# Fitting a minibinder to an acidic face of acyl carrier protein

How does a small protein hold on to a surface that is both greasy and negatively charged? Our target, an acyl carrier protein from Acetobacteraceae, presents a helix rich in nonpolar side chains, bordered by carboxylates and a stretch of loop. A partner must cover the nonpolar part while accommodating polar groups that would otherwise be surrounded by water. All the structures and binding effects we discuss are computed predictions, and none has been measured.

Here is the target: MQNLYEGLAEILEVPVEQITPEFSLAGHEWDSMAIISCVALIDEVSGHIVSGSELAKCTSVADIQKLVPSLRAE

Here is the starting binder, a 94-residue helical protein: SEAERLLRKFRGLVQAIARIRQPATMRQLKPALIRDFGMLAEKLAPFGVLGELEEEAKRSKERLLRIVLEENAGEVAEVRDAVIRKIREARRSN

Computed backbone of the complex, before any changes:
């Protein structure tokens, strides 16, 4: 979880303290390069392979977490 | 500056390659990586920085060697070689 948030903070160029499940992707640079980086990040931290098209539909950090079962808070 | 913004994006994609652990992930990302590195190289060419980026891309092979020792070697090398080729193409147009 923390490694995911740290990686997202780097990709989105924001302080990691701003990364919460409610963090909105829609107001930020969620472009093809960010999505590529996120696919690689999820591979690194979880070993899961998600598609760029799945990530393109995400509007919040919680949406990203839902794509990766091992990273969902239960 | 615009050059600094584009350089951050370039380095972000280099970092993305370094994160990849599975060959299937690299295969999935390969076309997009080559496309986006090529686009960044073309946008960066007017700023006169492509020589430095070509050297950085070459050095990335050595940092990635541990990651690719078993299963990723060919695919990482293909992506890196394509990126270097795109950088050289952009240099010739300037």
């Amino acid at each position: 979880m923390q490694n995911l948030y740290e990686g997202l903070a780097e990709i989105l160029e924001v302080p990691v303290e701003q990364i919460t499940p409610e963090f909105s992707l829609a107001g930020h640079e969620w472009d093809s390069m960010a999505i590529i980086s996120c696919v690689a990040l999820i591979d690194e931290v979880s070993g899961h392979i998600v598609s760029g098209s799945e990530l393109a539909k995400c509007t919040s950090v919680a949406d990203i977490q839902k794509l990766v079962p091992s990273l969902r808070a239960e | 500056s615009e050059a600094e913004r584009l350089l951050r994006k370039f380095r972000g994609l280099v970092q993305a390659i370094a994160r990849i652990r599975q060959p299937a992930t690299m295969r999935q990302l390969k076309p997009a990586l080559i496309r986006d590195f090529g686009m960044l190289a073309e946008k960066l060419a007017p700023f006169g920085v492509l020589g430095e980026l070509e050297e950085e891309a070459k050095r990335s092979k050595e940092r990635l060697l541990r990651i690719v020792l078993e299963e990723n070697a060919g695919e990482v090398a293909e992506v890196r070689d394509a990126v270097i080729r795109k950088i050289r193409e952009a240099r010739r147009s300037n």

The binder meets the target through its first two helices and the loop between them. At each step we make a few substitutions and compare the result with the working design, the best one so far.

## 1. Along the second helix

We begin with A32L+D36S+L40I. Binder Ala32 touches target Ile36, Asp36 hydrogen-bonds to target Ser32, and both Asp36 and Leu40 lie against target Met33.

The calculation sees little difference, so we keep the starting design. All three replacements retain the nonpolar contacts, but the serine makes no bond to target Ser32, which suggests that bond is dispensable.

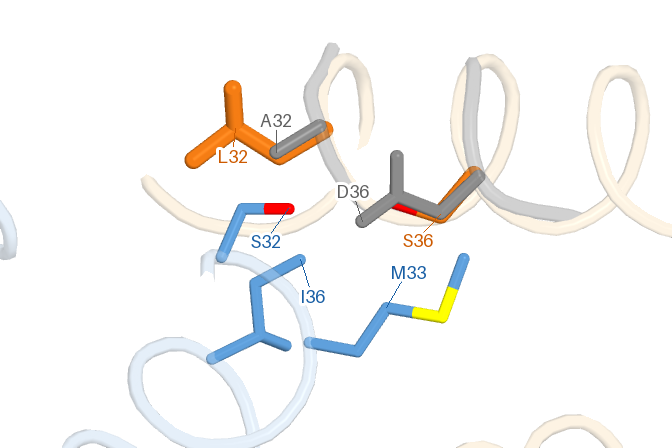
D36S and A32L beside target Ser32, Met33 and Ile36, with old side chains gray, new ones orange and target residues blue. Each close-up shows one of several predicted models, with close polar atoms joined by dashes; the text goes by what most predictions agree on, which may be fewer bonds.

## 2. Two methionines

Next comes A16M+Q22M. Binder Ala16 rests on target Ser37, while Gln22 hydrogen-bonds to target Asp43 and the Gly47 backbone and leans on Ile49.

The pair is strongly disfavored by the calculation. Met22 cannot make the glutamine's side-chain hydrogen bonds. Met16 reaches target Ile36 and Ala40, but binder Leu13 and Arg19 lose packing, perhaps crowded out. Either substitution could be responsible.

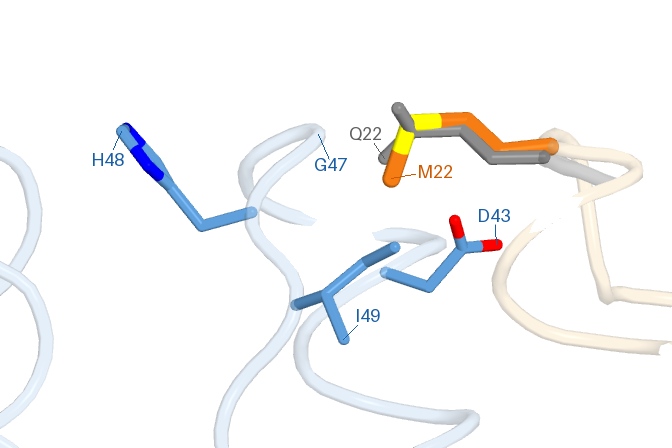
Q22M with target Asp43, Gly47, His48 and Ile49.

## 3. Positions 13 and 21

In L13F+R21E, binder Leu13 starts against target Met33 and Ile36. Arg21 lies along target Glu44 and bonds through its backbone to Asp43.

This variant is far inferior by the score, and no reliable bound arrangement emerges. Without one we can only speculate: the ring may be too bulky, or the glutamate may repel the target's carboxylates.

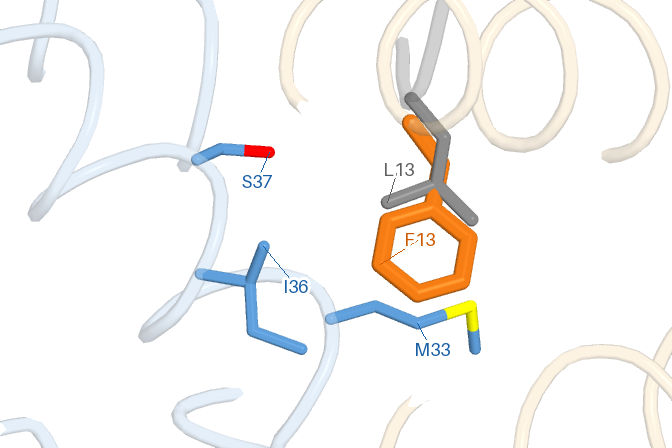
L13F with target Met33, Ile36 and Ser37.

## 4. One contact and two outlying positions

Now consider Q15K+F37M+L69R. Binder Gln15 hydrogen-bonds to target Glu10, whereas Phe37 and Leu69 have no lasting contact with the target.

The calculation favors this set, and it becomes the working design. Lys15 forms a salt bridge with target Glu10, and binder Leu29 gains contact with target Ala40. Charge pairing is a plausible explanation, but Met37 and Arg69, though still off the interface, could contribute indirectly.

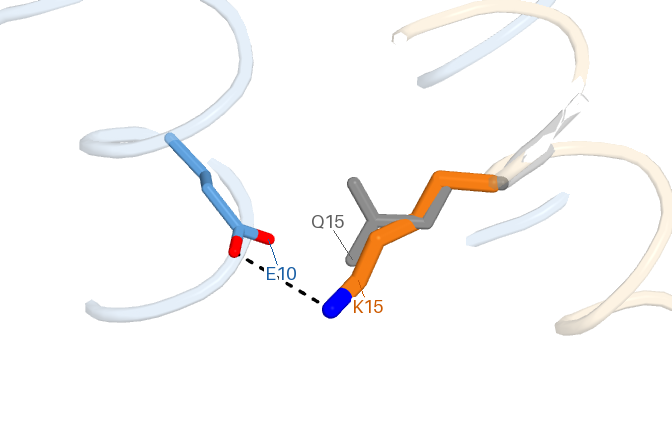
Q15K with target Glu10.

## 5. Positions 28, 35 and 40

We try Q28P+R35Q+L40V. Binder Gln28 bonds to the backbone of target Val50, Arg35 grazes target Ser32, and Leu40 contacts target Met33.

By the score the result is much inferior, and its placement on the target is uncertain. Proline lacks a backbone NH and may distort the second helix, although it is not tested alone.

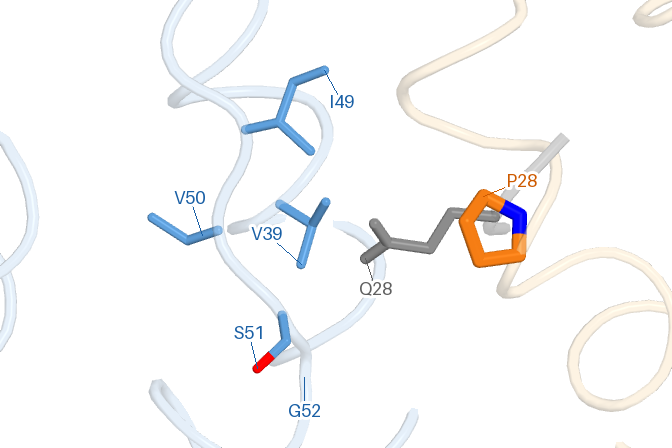
Q28P, laid onto the earlier design's pose, with target Val39, Ile49, Val50, Ser51 and Gly52.

## 6. Along the first helix

L13V+K15R alters the leucine covering target Met33 and Ile36 and the lysine paired with target Glu10.

The calculation disfavors it. Val13 reaches only Met33, and Arg15 finds no stable partner. The binder shifts, breaking the bridges from its Arg8 and Lys9 to target Glu13 and Asp31, although its Arg5 picks up Glu13. The shorter valine may seat the helix less well.

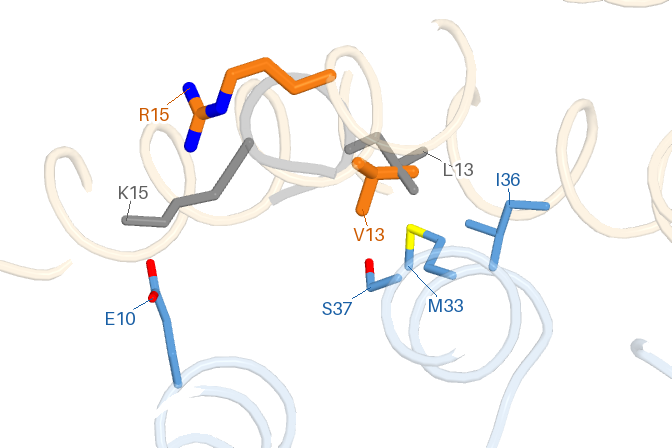
L13V and K15R with target Glu10, Met33, Ile36 and Ser37.

## 7. Around the connecting loop

Take R21S+Q22N+A24L. Binder Arg21 lies on target Glu44, Gln22 bonds to target Asp43 and Gly47, and Ala24 only brushes target Ile49.

This combination is inferior by the score. Ser21 adds a bond to Asp43 but leaves Glu44, Asn22 keeps only its backbone bond and Ile49 contact, and Leu24 settles against Ile49. The new contacts apparently fail to repay those lost.

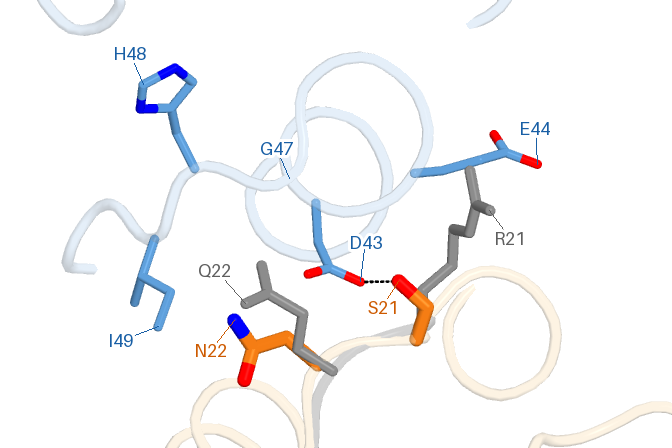
Q22N and R21S with target Asp43, Glu44, Gly47, His48 and Ile49.

## 8. The third and fourth helices

K61F+E70P replaces two binder residues that make no persistent contact with the target.

The pair is favored by the calculation, and we carry it forward with the substitutions from step 4. Neither new residue engages the target, though binder Gln28 gains a bond to the target's Gly52 backbone. The contacts do not really explain the gain, which may come from the binder's own fold.

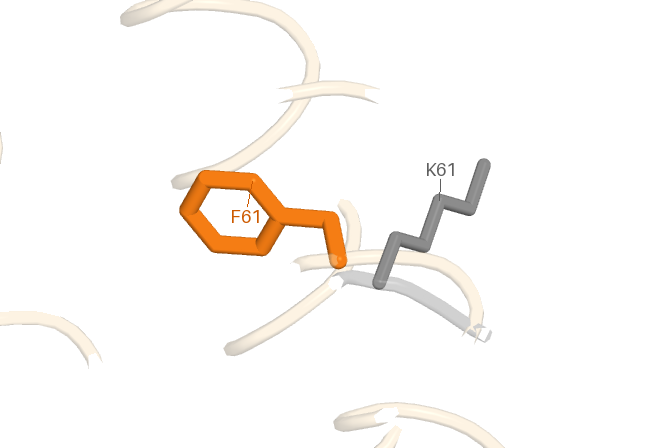
K61F, with no target residue close enough to draw.

## 9. Positions 8, 29 and 40

On this background we make R8M+L29I+L40Q. Binder Arg8 pairs with target Glu13, Leu29 spans target Ile36, Val39 and Ala40, and Leu40 meets target Met33.

The calculation disfavors this heavily. Met8 loses the salt bridge, Ile29 retains only Val39, and Gln40 puts a polar group against Met33. Two other salt bridges also disappear, so the cost probably has several sources.

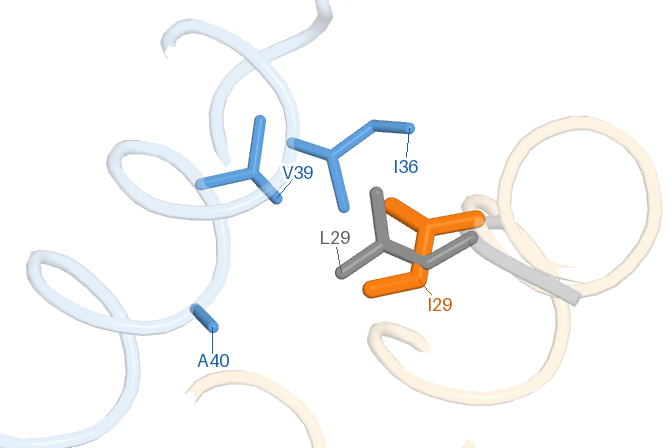
L29I with target Ile36, Val39 and Ala40.

## 10. Two charged residues

K15E+D36N changes the binder lysine that pairs with target Glu10 and the aspartate that touches target Ser32, Met33 and Ile36.

The score is essentially level, and the working design stays. Asn36 preserves the aspartate's contacts, while Glu15 loses the salt bridge. Unless the two effects cancel, that bridge matters less than step 4 suggested.

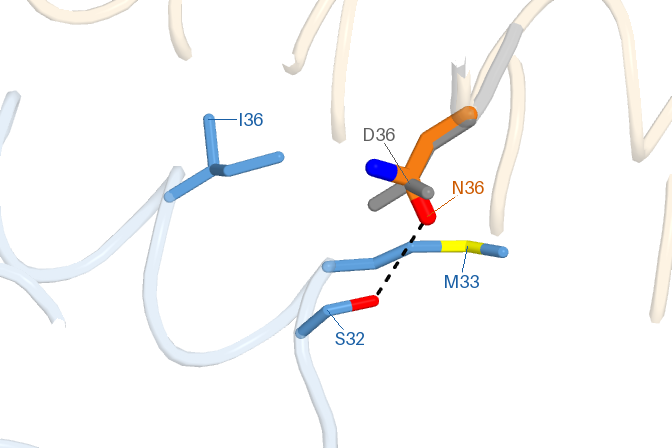
D36N with target Ser32, Met33 and Ile36.

## 11. Two rings

With Q22H+L29F, we revisit the glutamine bonded to target Asp43 and Gly47 and the leucine over target Ile36, Val39 and Ala40.

The variant comes out inferior by the score. His22 holds Asp43 but loses the Gly47 hydrogen bond, and Phe29 misses Ala40. Binder Arg21 and Gln28 also lose polar contacts, suggesting that the rings disturb their neighbors.

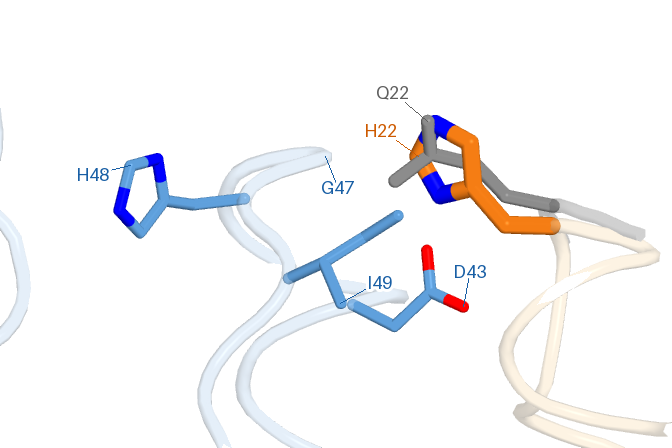
Q22H with target Asp43, Gly47, His48 and Ile49.

## 12. Three aliphatic side chains

We turn to R19I+T25L+L29I. Binder Arg19 bridges target Glu10 and Glu44 while lying across Ala40 and Leu41. Thr25 touches target Asp43, and Leu29 covers the nonpolar patch.

These substitutions are disfavored by the calculation. Leu25 gains target Val39 and Ile49, but Ile19 forfeits both salt bridges and Ile29 scarcely reaches the surface. Extra hydrocarbon seems a poor exchange for charge pairing and fit.

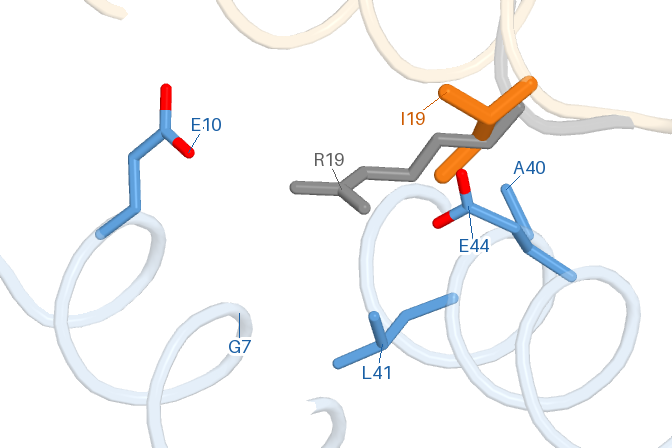
R19I with target Gly7, Glu10, Ala40, Leu41 and Glu44.

## 13. Positions 13, 19 and 28

L13A+R19N+Q28R replaces the leucine on target Met33 and Ile36, the arginine between target Glu10 and Glu44, and the glutamine bonded to the target's Val50 and Gly52 backbone.

Here the design is far inferior by the score. Ala13 loses Ile36, Asn19 reaches only Glu44, and Arg28 makes neither backbone bond. The interface probably suffers from thinning in several places at once.

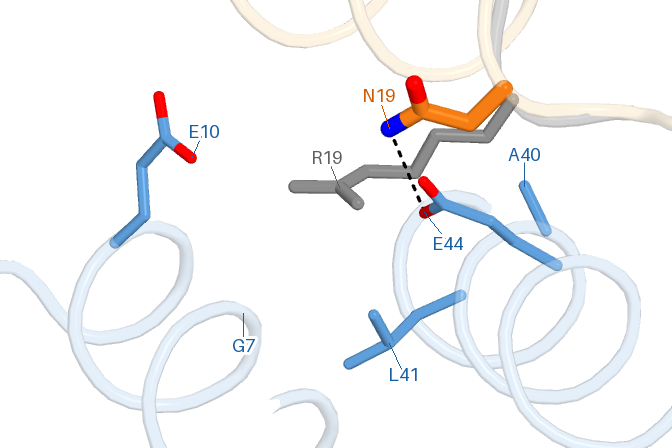
R19N with target Gly7, Glu10, Ala40, Leu41 and Glu44.

## 14. Both arginines near the loop

In R19V+R21K+L29F, both binder arginines initially pair with target Glu44, Arg19 also pairs with Glu10, and Leu29 contacts target Ile36, Val39 and Ala40.

The calculation disfavors the trio by a wide margin. Val19 and Lys21 still touch Glu44 but form no salt bridges, and Phe29 again misses Ala40. Leaving that glutamate covered but unpaired is likely to be costly.

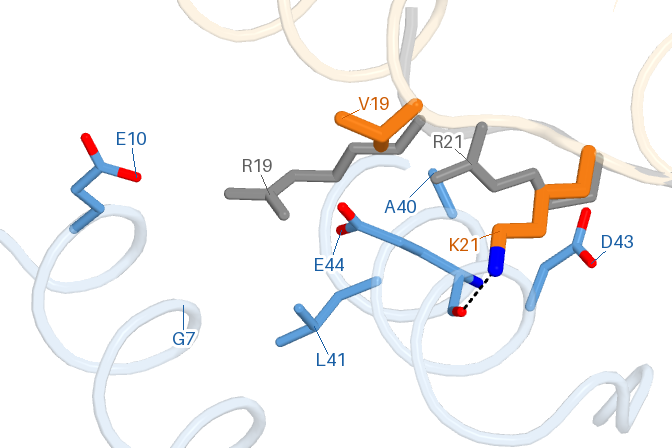
R19V and R21K with target Gly7, Glu10, Ala40, Leu41, Asp43 and Glu44.

## 15. Positions 8, 16 and 22

Next is R8P+A16K+Q22H. Binder Arg8 pairs with target Glu13, Ala16 sits on target Ser37, and Gln22 bonds to target Asp43 and Gly47.

This is sharply disfavored by the calculation. Pro8 loses its partner, His22 loses the side-chain bond to Asp43, and Lys16 gains nothing beyond Ser37. Binder Lys9 and Lys15 each lose a bridge too, so proline or the bulky lysine may unsettle the first helix.

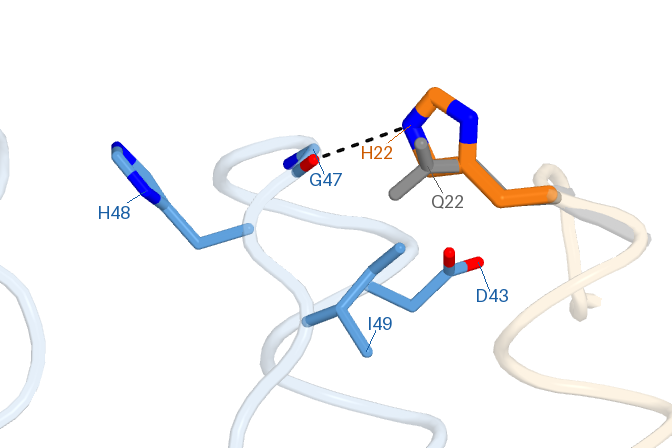
Q22H with target Asp43, Gly47, His48 and Ile49.

## 16. Two glutamines

Q22T+Q28L replaces the binder's hydrogen-bond partners for target Asp43 and Gly47, and for target Val50 and Gly52.

The two designs are about even by the score, so we keep ours. Thr22 preserves both bonds to Asp43 but leaves Gly47, and Leu28 merely skims target Val39 and Ile49. The bonds to the target's loop backbone thus appear optional.

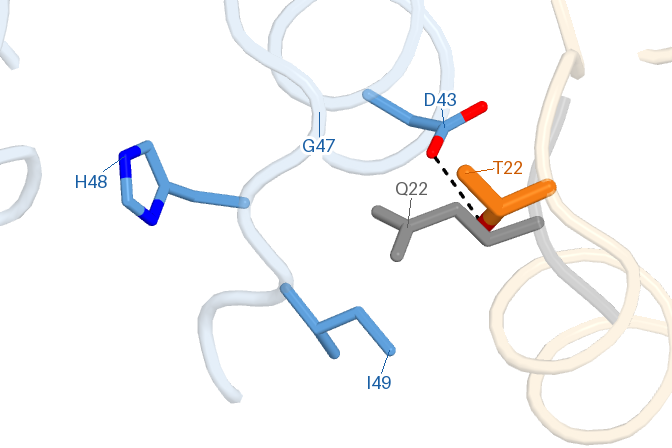
Q22T with target Asp43, Gly47, His48 and Ile49.

## 17. Positions 13, 15 and 22

For L13I+K15R+Q22D, recall that binder Leu13 covers target Met33 and Ile36, Lys15 pairs with target Glu10, and Gln22 bonds to target Asp43 and Gly47.

The outcome is inferior by the score. Arg15 keeps the bridge, but Ile13 loses Ile36, and Asp22 puts a negative charge beside Asp43. Poorer packing and repulsion are both plausible causes.

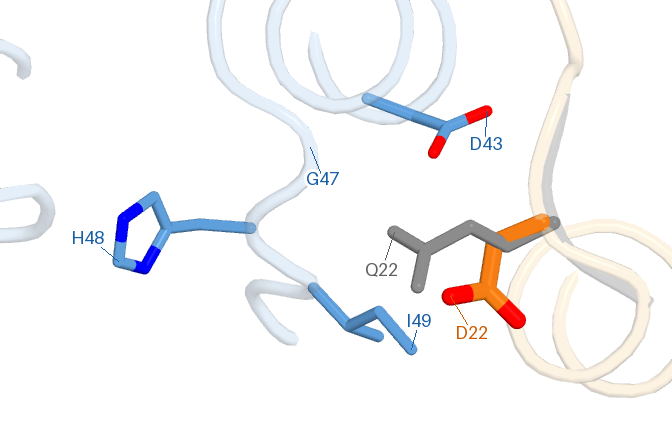
Q22D with target Asp43, Gly47, His48 and Ile49.

## 18. Two carboxylates

A32D+R35E changes the binder alanine against target Ile36 and the arginine that just reaches target Ser32.

The calculation is nearly indifferent, and the working design stands. Asp32 still touches Ile36, and Glu35 has no regular partner. These positions are probably exposed enough to keep their charges solvated.

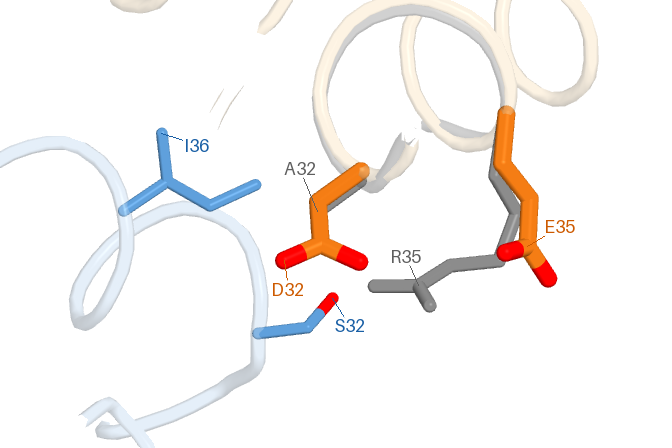
A32D and R35E with target Ser32 and Ile36.

## 19. Positions 22 and 73

In Q22N+A73R, binder Gln22 begins bonded to target Asp43 and Gly47, and Ala73 has no stable target contact.

The score hardly moves, and we leave the working design unchanged. Arg73 stays off the interface, while Asn22 reproduces the glutamine's hydrogen bonds. The loss in step 7 may therefore owe more to the substitutions accompanying that asparagine.

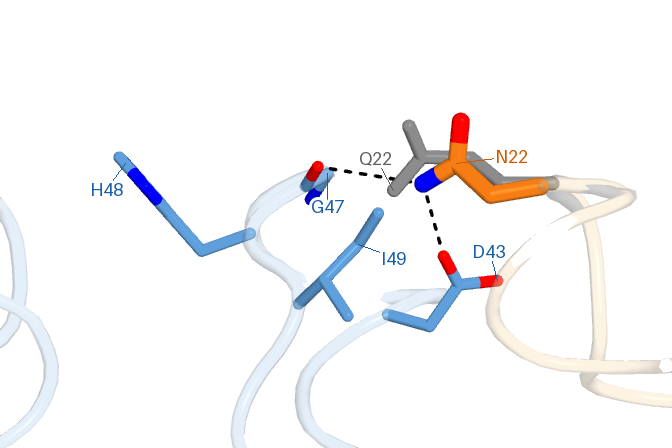
Q22N with target Asp43, Gly47, His48 and Ile49.

## What this target wants from a binder

The best design comes from step 8 and carries Q15K+F37M+K61F+L69R+E70P. It is far superior to the start by the score, with a confidently predicted interface.

Its sequence is: SEAERLLRKFRGLVKAIARIRQPATMRQLKPALIRDMGMLAEKLAPFGVLGELEEEAKRSFERLLRIVRPENAGEVAEVRDAVIRKIREARRSN

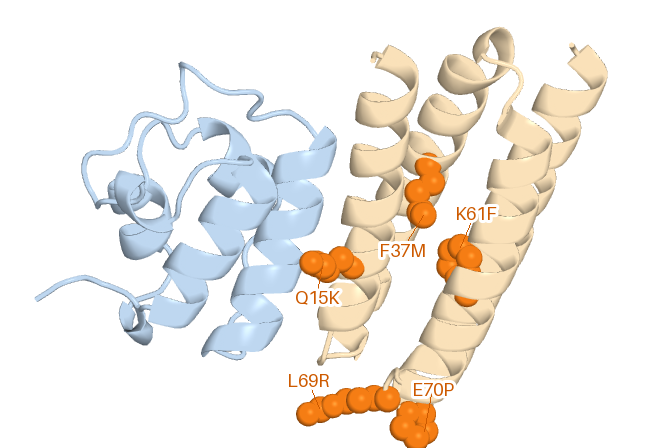
The whole final complex, with the target pale blue, the binder pale orange and side chains that differ from the start as orange spheres.

Because substitutions always came in groups, the lessons for individual positions are inferences. The predictions favor leucine at binder positions 13 and 29, covering target Met33, Ile36, Val39 and Ala40, with a small alanine at 16 against target Ser37. Every variant that changes one of these three fares worse.

Around that core, they favor arginines at binder positions 19 and 21 for target Glu10 and Glu44, and retaining Arg8 and Lys9 opposite target Glu13, Glu29 and Asp31. Binder position 22 suits a neutral side chain that hydrogen-bonds to target Asp43, such as glutamine, asparagine or threonine. Positions 15, 32, 35 and 36 appear forgiving, and 28 accepts leucine.

The predictions argue against rings or β-branched side chains in place of the two leucines, acids beside target Asp43 and Glu44, and prolines in the two contacting helices. They also favor attention to the rest of the binder, since four of the five retained substitutions make no lasting contact with the target.